# A minibinder against an HK97 gp10 family phage protein

The target was an HK97 gp10 family phage protein from Actinomycetota, possibly a single domain of it. Its binding site combined one face of a long N-terminal helix with a neighboring patch of strand and loops.

Target sequence: MSNERSQREQDARRRLDMVAAAARNESAAAQVLVDEFVAEAKRRGLRPEPLQAVLLNGTRVKSDQEGWYLNSRRTLAIAPDGRFFQLLATGSFLTRFTGVRLHPSPPPIEVGRGGRDGETGDLKDFLARTLDEYSRRQA

Starting binder, 80 residues: QSEILEEFFEELRELFFNEAGVEEFEEVITQAPHRVDEDSLYILYANFYQYIRSNGSEDPERSKRKQEQVEKLFIRLLAQ

Co-folded model of the target and the binder:
């Protein structure tokens, strides 16, 4: 009956709205960790570096942002102003010459969840590792 | 199980970058040898939603369109 299908669609929409709200709350919690990372990076004097985006074919292209890479694949980064960037971008051959303008994204509380990056774990652990790696590299 | 979800998540990532992919994903997920259960659909949606929010800033209008397309698809799948 069409009434039963309409009710199931309403229930599905409500549950999807709850999932979306949980994801937004998660990003807000992750932003607190990102802000703490930025404060510590600045306290240690860690210099941000130019960020490259990664095209779907694996090619790295210049971008308009600076920051600290969070993972070994260099697909995630944080700018000194606390903005979070996913560095995977769409582009064409011409993008190799023009570069790409990055737009901030909500940070996740867990890196690599449900993906095939080959690197997963809590954002907090990636942030701690990143502080250590940049400290050693710039020492 | 996690391998199956990872394959479907990769298909959803392809949808994000391919304008005409929603119908293909729906066909694949409905014809799977064993059906994806309801809990798995919620897990897939949560991961996709975060993926779009994390990766959609380059083209916000396209990201919104893809989010709406995928939302409608998941409502249909969950309402079956």
């Amino acid at each position: 009956m069409s009434n039963e299908r309409s009710q199931r669609e309403q229930d599905a929409r409500r549950r999807l709205d709850m999932v979306a709200a949980a994801a937004r709350n998660e990003s807000a919690a992750a932003q607190v960790l990102v802000d703490e990372f930025v404060a510590e990076a600045k306290r240690r004097g860690l210099r941000p570096e130019p960020l490259q985006a990664v095209l779907l074919n694996g090619t790295r292209v210049k971008s308009d942002q600076e920051g600290w890479y969070l993972n070994s694949r260099r697909t995630l980064a944080i700018a000194p102003d606390g903005r979070f960037f996913q560095l995977l971008a769409t582009g064409s051959f011409l993008t190799r010459f023009t570069g790409v303008r990055l737009h901030p994204s909500p940070p996740p509380i867990e890196v690599g969840r449900g993906g095939r990056d080959g690197e997963t774990g809590d954002l907090k652990d990636f942030l701690a590792r990143t502080l250590d790696e940049y400290s050693r590299r710039q020492a | 199980q996690s391998e199956i979800l990872e394959e479907f998540f990769e298909e959803l990532r392809e949808l994000f970058f391919n304008e005409a992919g929603v119908e293909e994903f729906e066909e694949v997920i409905t014809q799977a040898p064993h059906r994806v259960d309801e809990d798995s659909l919620y897990i897939l949606y949560a991961n996709f939603y975060q993926y779009i929010r994390s990766n959609g800033s380059e083209d916000p209008e396209r990201s919104k369109r893809k989010q709406e397309q995928v939302e409608k698809l998941f409502i249909r799948l969950l309402a079956q």

All structures and binding effects described here were computed, and none was measured. Each candidate was made from the best design so far, called the working design, and compared with it.

## The rim of the interface

The first candidate was A79K. In binder helix 4, A79 lay against target R8 and E9 and made a backbone hydrogen bond to R8. Honestly, the mutant looked like a wash in the prediction. The lysine formed a salt bridge with target E9 but also sat near target R5, so attraction and repulsion may have cancelled. The starting binder remained the working design.

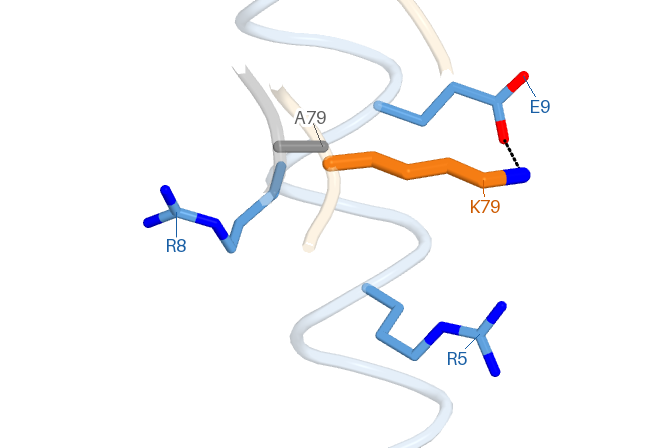
A79K beside target R5, R8 and E9, with the old side chain gray, the new one orange and target residues blue. Throughout, dashed lines are the polar contacts of just the one model drawn; the text follows the consensus of the predictions, so the two can differ.

S57P replaced a binder loop serine that only grazed target H103. With S57P, predicted affinity stayed about where it was. The proline made no lasting contact, and although binder R53 gained a hydrogen bond to target S27, the mutation was not kept.

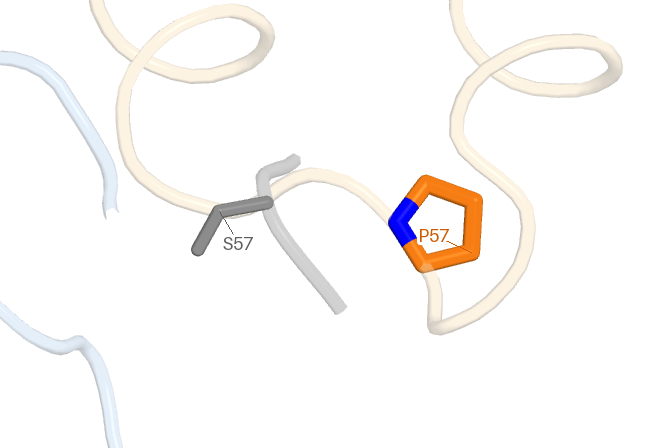
S57P, with the old binder laid onto the new pose and no target residue close enough to draw.

F17E put an acid in place of a helix 1 phenylalanine that rested on target T90. The prediction flagged it as a possible no-op for affinity. The glutamate just brushed target H103, and the pose shifted, bringing binder Y42 and A46 onto target V19 and binder Q50 onto target R24. Those contacts may have made up for the missing ring.

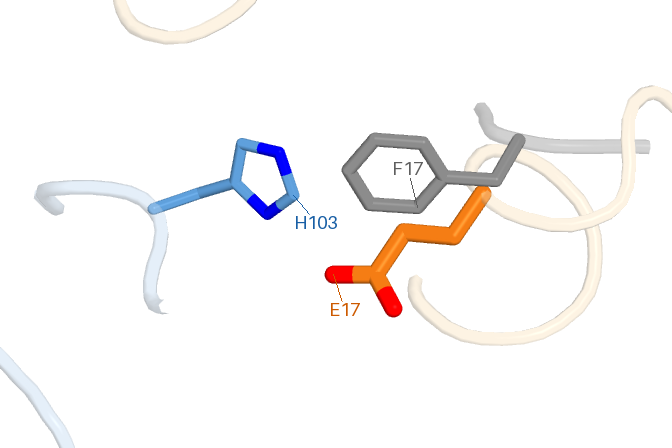
F17E near target H103, with the old binder laid onto the new pose.

## The helical face and its flanks

R53H shortened a helix 3 arginine that lay against target R24 and P106. It was likely a wash for predicted binding. Histidine held no steady contact, but binder D39 paired with target R15, binder Y42 reached target V19, and binder Q50 hydrogen-bonded to target S27. The arginine's contribution appeared replaceable.

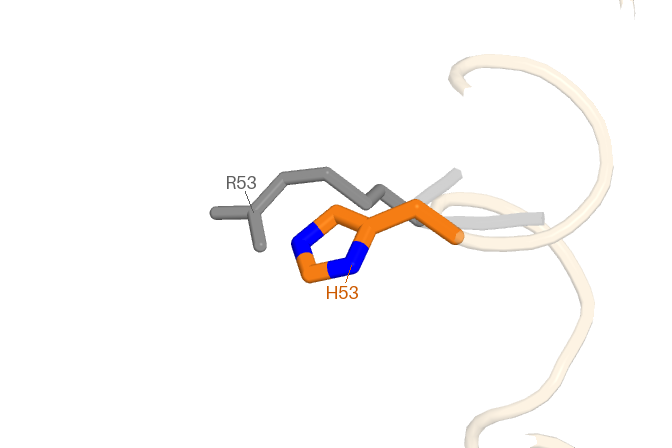
R53H, with the old binder laid onto the new pose and no target residue within drawing range.

Y45V removed a helix 3 tyrosine that covered target L16 and V19. Frankly, this mutant looked like a step backward in predicted binding. The binder could no longer be placed with confidence. Valine was probably too short to cover that hydrophobic patch, and its branched side chain is also less suited to a helix.

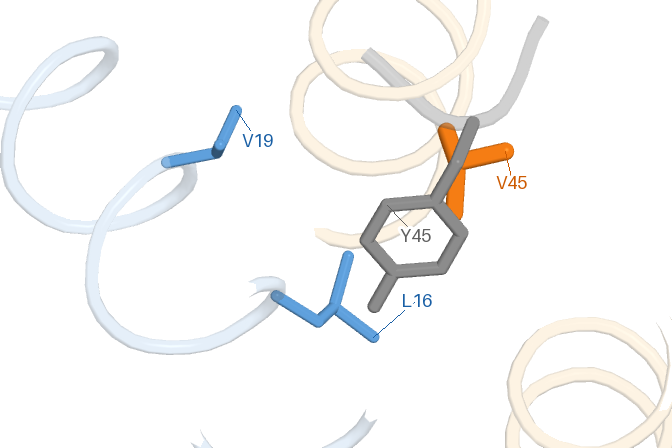
Y45V opposite target L16 and V19.

In E58P+F74L+A79T, binder E58 had skimmed target H103, binder F74 had skimmed target L16, and binder A79 had sat against target R8 and E9. With these mutations, predicted affinity fell sharply. No reliable pose emerged. Proline may have constrained the loop, or threonine may have crowded a spot suited to alanine, but the effects could not be separated.

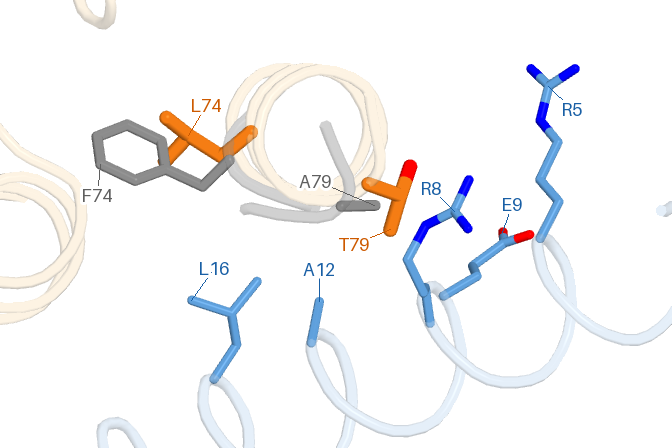
A79T and F74L with target R5, R8, E9, A12 and L16.

F17S+Y49L+I75H changed residues on three binder helices. F17 had touched target T90, Y49 had covered target A20 and A23 while hydrogen-bonding to target R24, and I75 had nestled among target E9, R13 and L16. The prediction flagged a possible large loss of affinity. The binding pose became uncertain. Trimming the tyrosine and putting a polar ring beside target L16 could both have weakened the packing, though no single mutation could be blamed.

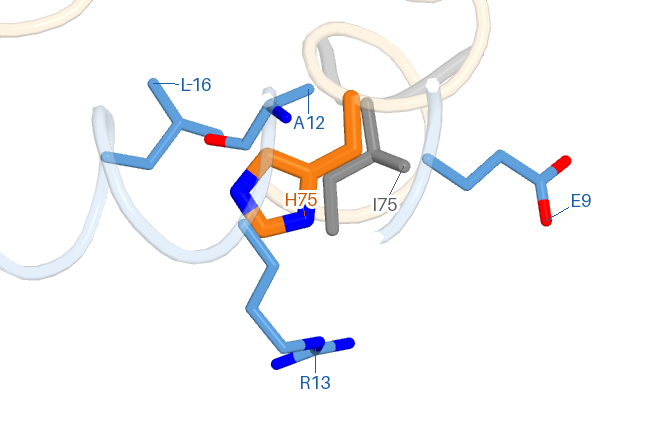
I75H among target E9, A12, R13 and L16, with the variant laid onto the earlier design's pose.

S57D added a negative charge where the binder's loop serine had lightly touched target H103. In the model it was likely a wash. Aspartate stayed at the edge of that histidine, and binder D39 gained a salt bridge to target R15. Together with S57P, this suggested that the side chain at binder position 57 mattered little in the starting design.

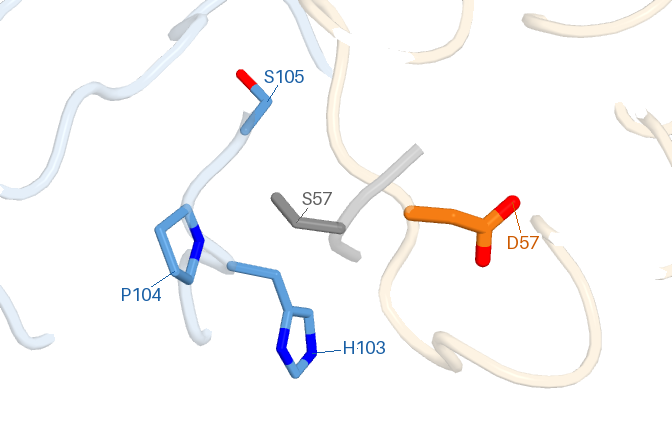
S57D alongside target H103, P104 and S105.

R13M+N55S+Q80A altered binder N55, which hydrogen-bonded to target Q86, and binder R13 and Q80, which made glancing contact with target R116 and R8, respectively. The mutant honestly looked like a step backward in the prediction. It had no dependable pose. Serine may have been too short to reach target Q86, although the other mutations could have contributed.

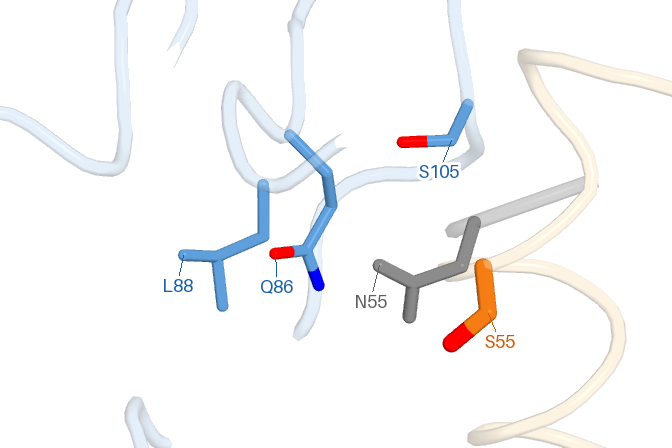
N55S near target Q86, L88 and S105.

F17A+Y42F+F74L changed three aromatic residues. Binder Y42 had leaned on target R15 and L16 and hydrogen-bonded to R15, while binder F17 had met target T90 and binder F74 had grazed target L16. With this set, computed affinity hardly moved, and the starting binder was still the working design.

Binder F42 kept the packing without the hydrogen bond, suggesting that the ring mattered more than the hydroxyl. Binder L74 settled onto target L16 as binder L78 left it, and A17 lost touch with the target. New links from binder D39 to target R15 and binder R53 to target S27 may have offset the losses.

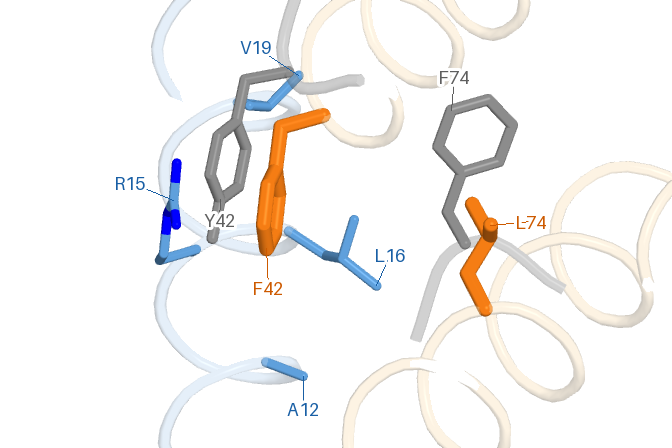
Y42F and F74L with target A12, R15, L16 and V19.

## The strand, the loops and the charged edges

R13I replaced the binder arginine that brushed target R116. It was flagged as a possible no-op for predicted affinity. Isoleucine found no stable partner on the target, and the old contact had probably been too slight to matter.

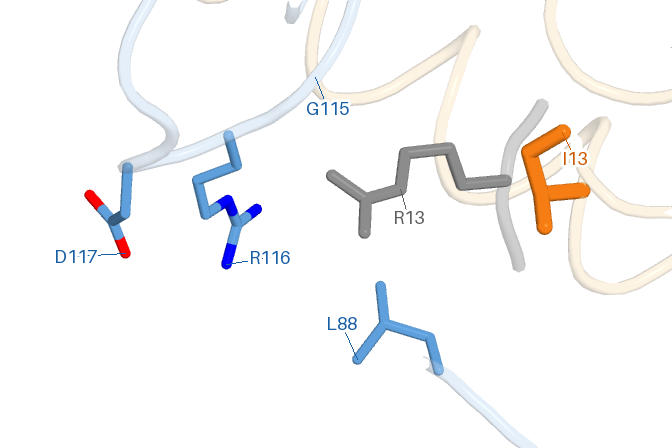
Binder R13I near target L88, G115, R116 and D117.

E58Q turned a binder loop glutamate, in only marginal contact with target H103, into its neutral amide. It was likely a large improvement in predicted binding, and it became the working design.

Binder Q58 hydrogen-bonded to the backbone of target Q86 and H103 and lay against target L102 and H103. Glutamine can both donate and accept hydrogen bonds, whereas charged glutamate only accepts, which probably made the amide a better match for exposed backbone. Proline, tried here earlier, offers no such group. Elsewhere, binder A46, R53 and S57 gained contacts with target V19, S27 and S105, respectively. Binder Y49 lost its hydrogen bond to target R24, and binder L78 came off target L16.

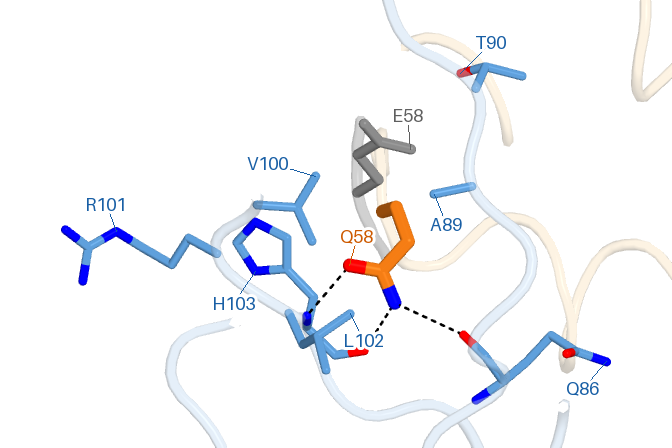
E58Q with target Q86, A89, T90 and V100 through H103.

In E10A+Y51F+K72E, binder E10 had by then only skimmed target G115 and R116, while binder Y51 and K72 had no steady target contact. Honestly, the mutant looked like an improvement in the model, and all three mutations joined E58Q in the working design.

Binder E72 formed a salt bridge with target R13, despite lying near the like charge of target E9. Binder A10 and F51 stayed off the target, and contacts from binder F9, N55 and S57 to target G115, Q86 and H103 were lost, though the N55 hydrogen bond remained. The new salt bridge was a plausible source of the gain, but K72E was never tested alone.

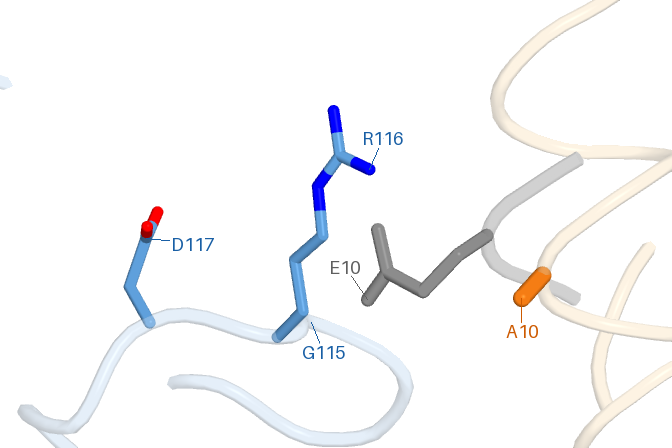
E10A beside target G115, R116 and D117.

## Binder helix 1 and the surrounding surface

F17V shrank a phenylalanine that, in this working design, rested on target L56, L88 and T90. With F17V, predicted affinity fell steeply. Valine barely reached target L56 and T90. Binder E19 moved onto target T90, binder N55 settled against target Q86, and binder R53 traded target A23 for R24, without making up the loss.

Glutamate had been tolerated here earlier, as had alanine in a combination, but the ring then touched only target T90. It seemed to have become important once it sat against the two leucines.

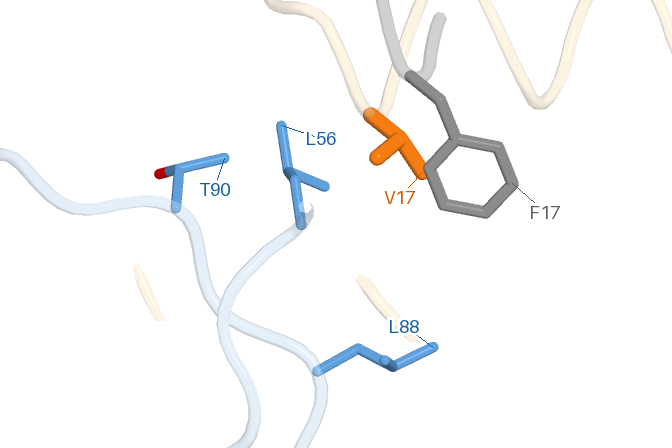
F17V facing target L56, L88 and T90.

A20L enlarged a binder loop alanine that had no regular contact with the target. The flag here was a possible large drop in predicted affinity. Leucine made no steady contact either, but the pose shifted. Binder F17 left target L56 and L88, and binder F9 left target G114, while binder Y42 and Y49 gained contacts with target V19 and R24, respectively. The extra bulk may have acted indirectly by unseating helix 1.

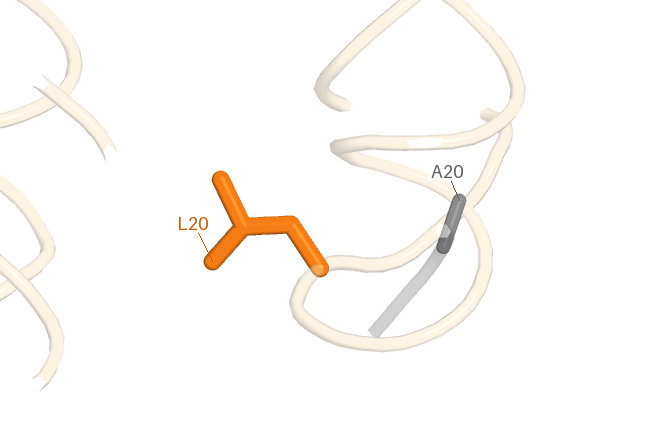
Binder A20L, with the old binder laid onto the new pose and no target residue near enough to draw.

S2Y+E11K+L73I changed residues in binder helices 1 and 4, none of which engaged the target. The combination was likely a setback for predicted binding. The new side chains also stayed clear of the target, and the contacts did not explain the loss.

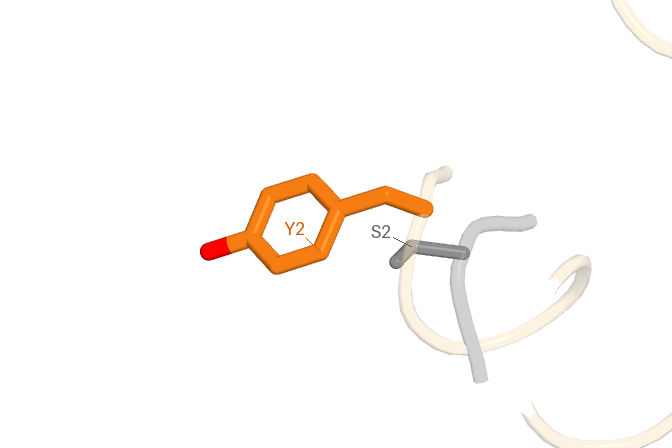
Binder S2Y, with no target residue close enough to show.

In E11K+Y45H+S54L, binder E11 had been off the interface, binder Y45 had covered target L16 and V19, and binder S54 had grazed target Q86 and P108. Frankly, the mutant looked like a step backward in the prediction.

Binder H45 kept the tyrosine's partners, L54 pressed against target Q86 and P108, and binder D59 gained a hydrogen bond to target T90. However, binder N55 lost its hydrogen bond to target Q86. That loss, or a more polar ring on the hydrophobic patch, may have been responsible. E11K, shared with the previous candidate, could not be ruled out.

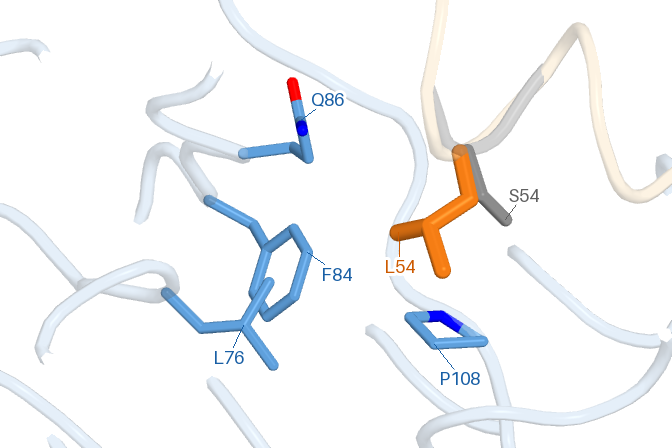
S54L with target L76, F84, Q86 and P108.

## The whole interface

The best design carried E10A+Y51F+E58Q+K72E. It was predicted to bind far better than the starting binder, and its interface was modelled with confidence.

Final sequence: QSEILEEFFAELRELFFNEAGVEEFEEVITQAPHRVDEDSLYILYANFYQFIRSNGSQDPERSKRKQEQVEELFIRLLAQ

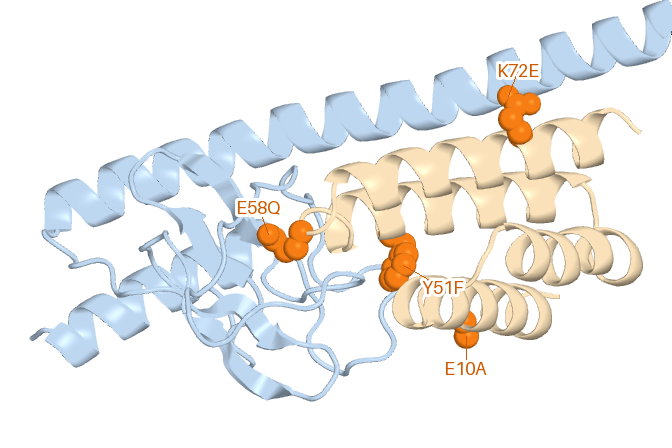
The final complex, with the target pale blue, the binder pale orange and side chains that differ from the start as orange spheres.

Along the target helix, the predictions favored aromatic rings at binder positions 42, 45 and 49, covering target L16, V19, A20 and A23. Binder I75 and the small A79 extended that packing toward target R8, and an acid at binder position 72 paired with target R13. Of these, only Y45 had a predicted loss traced to its replacement alone.

At the strand and loops, the clearest preference was for glutamine at binder position 58, bonding to the backbone of target Q86 and H103. The favored design also kept binder N55 bonded to target Q86, and a large hydrophobic ring at binder position 17 against target L56, L88 and T90.

The predictions argued against valine at binder position 45, valine at 17 once the ring was seated, and a bulky leucine at binder position 20. They also favored caution with residues away from the interface, where mutations could lower expected affinity without touching the target.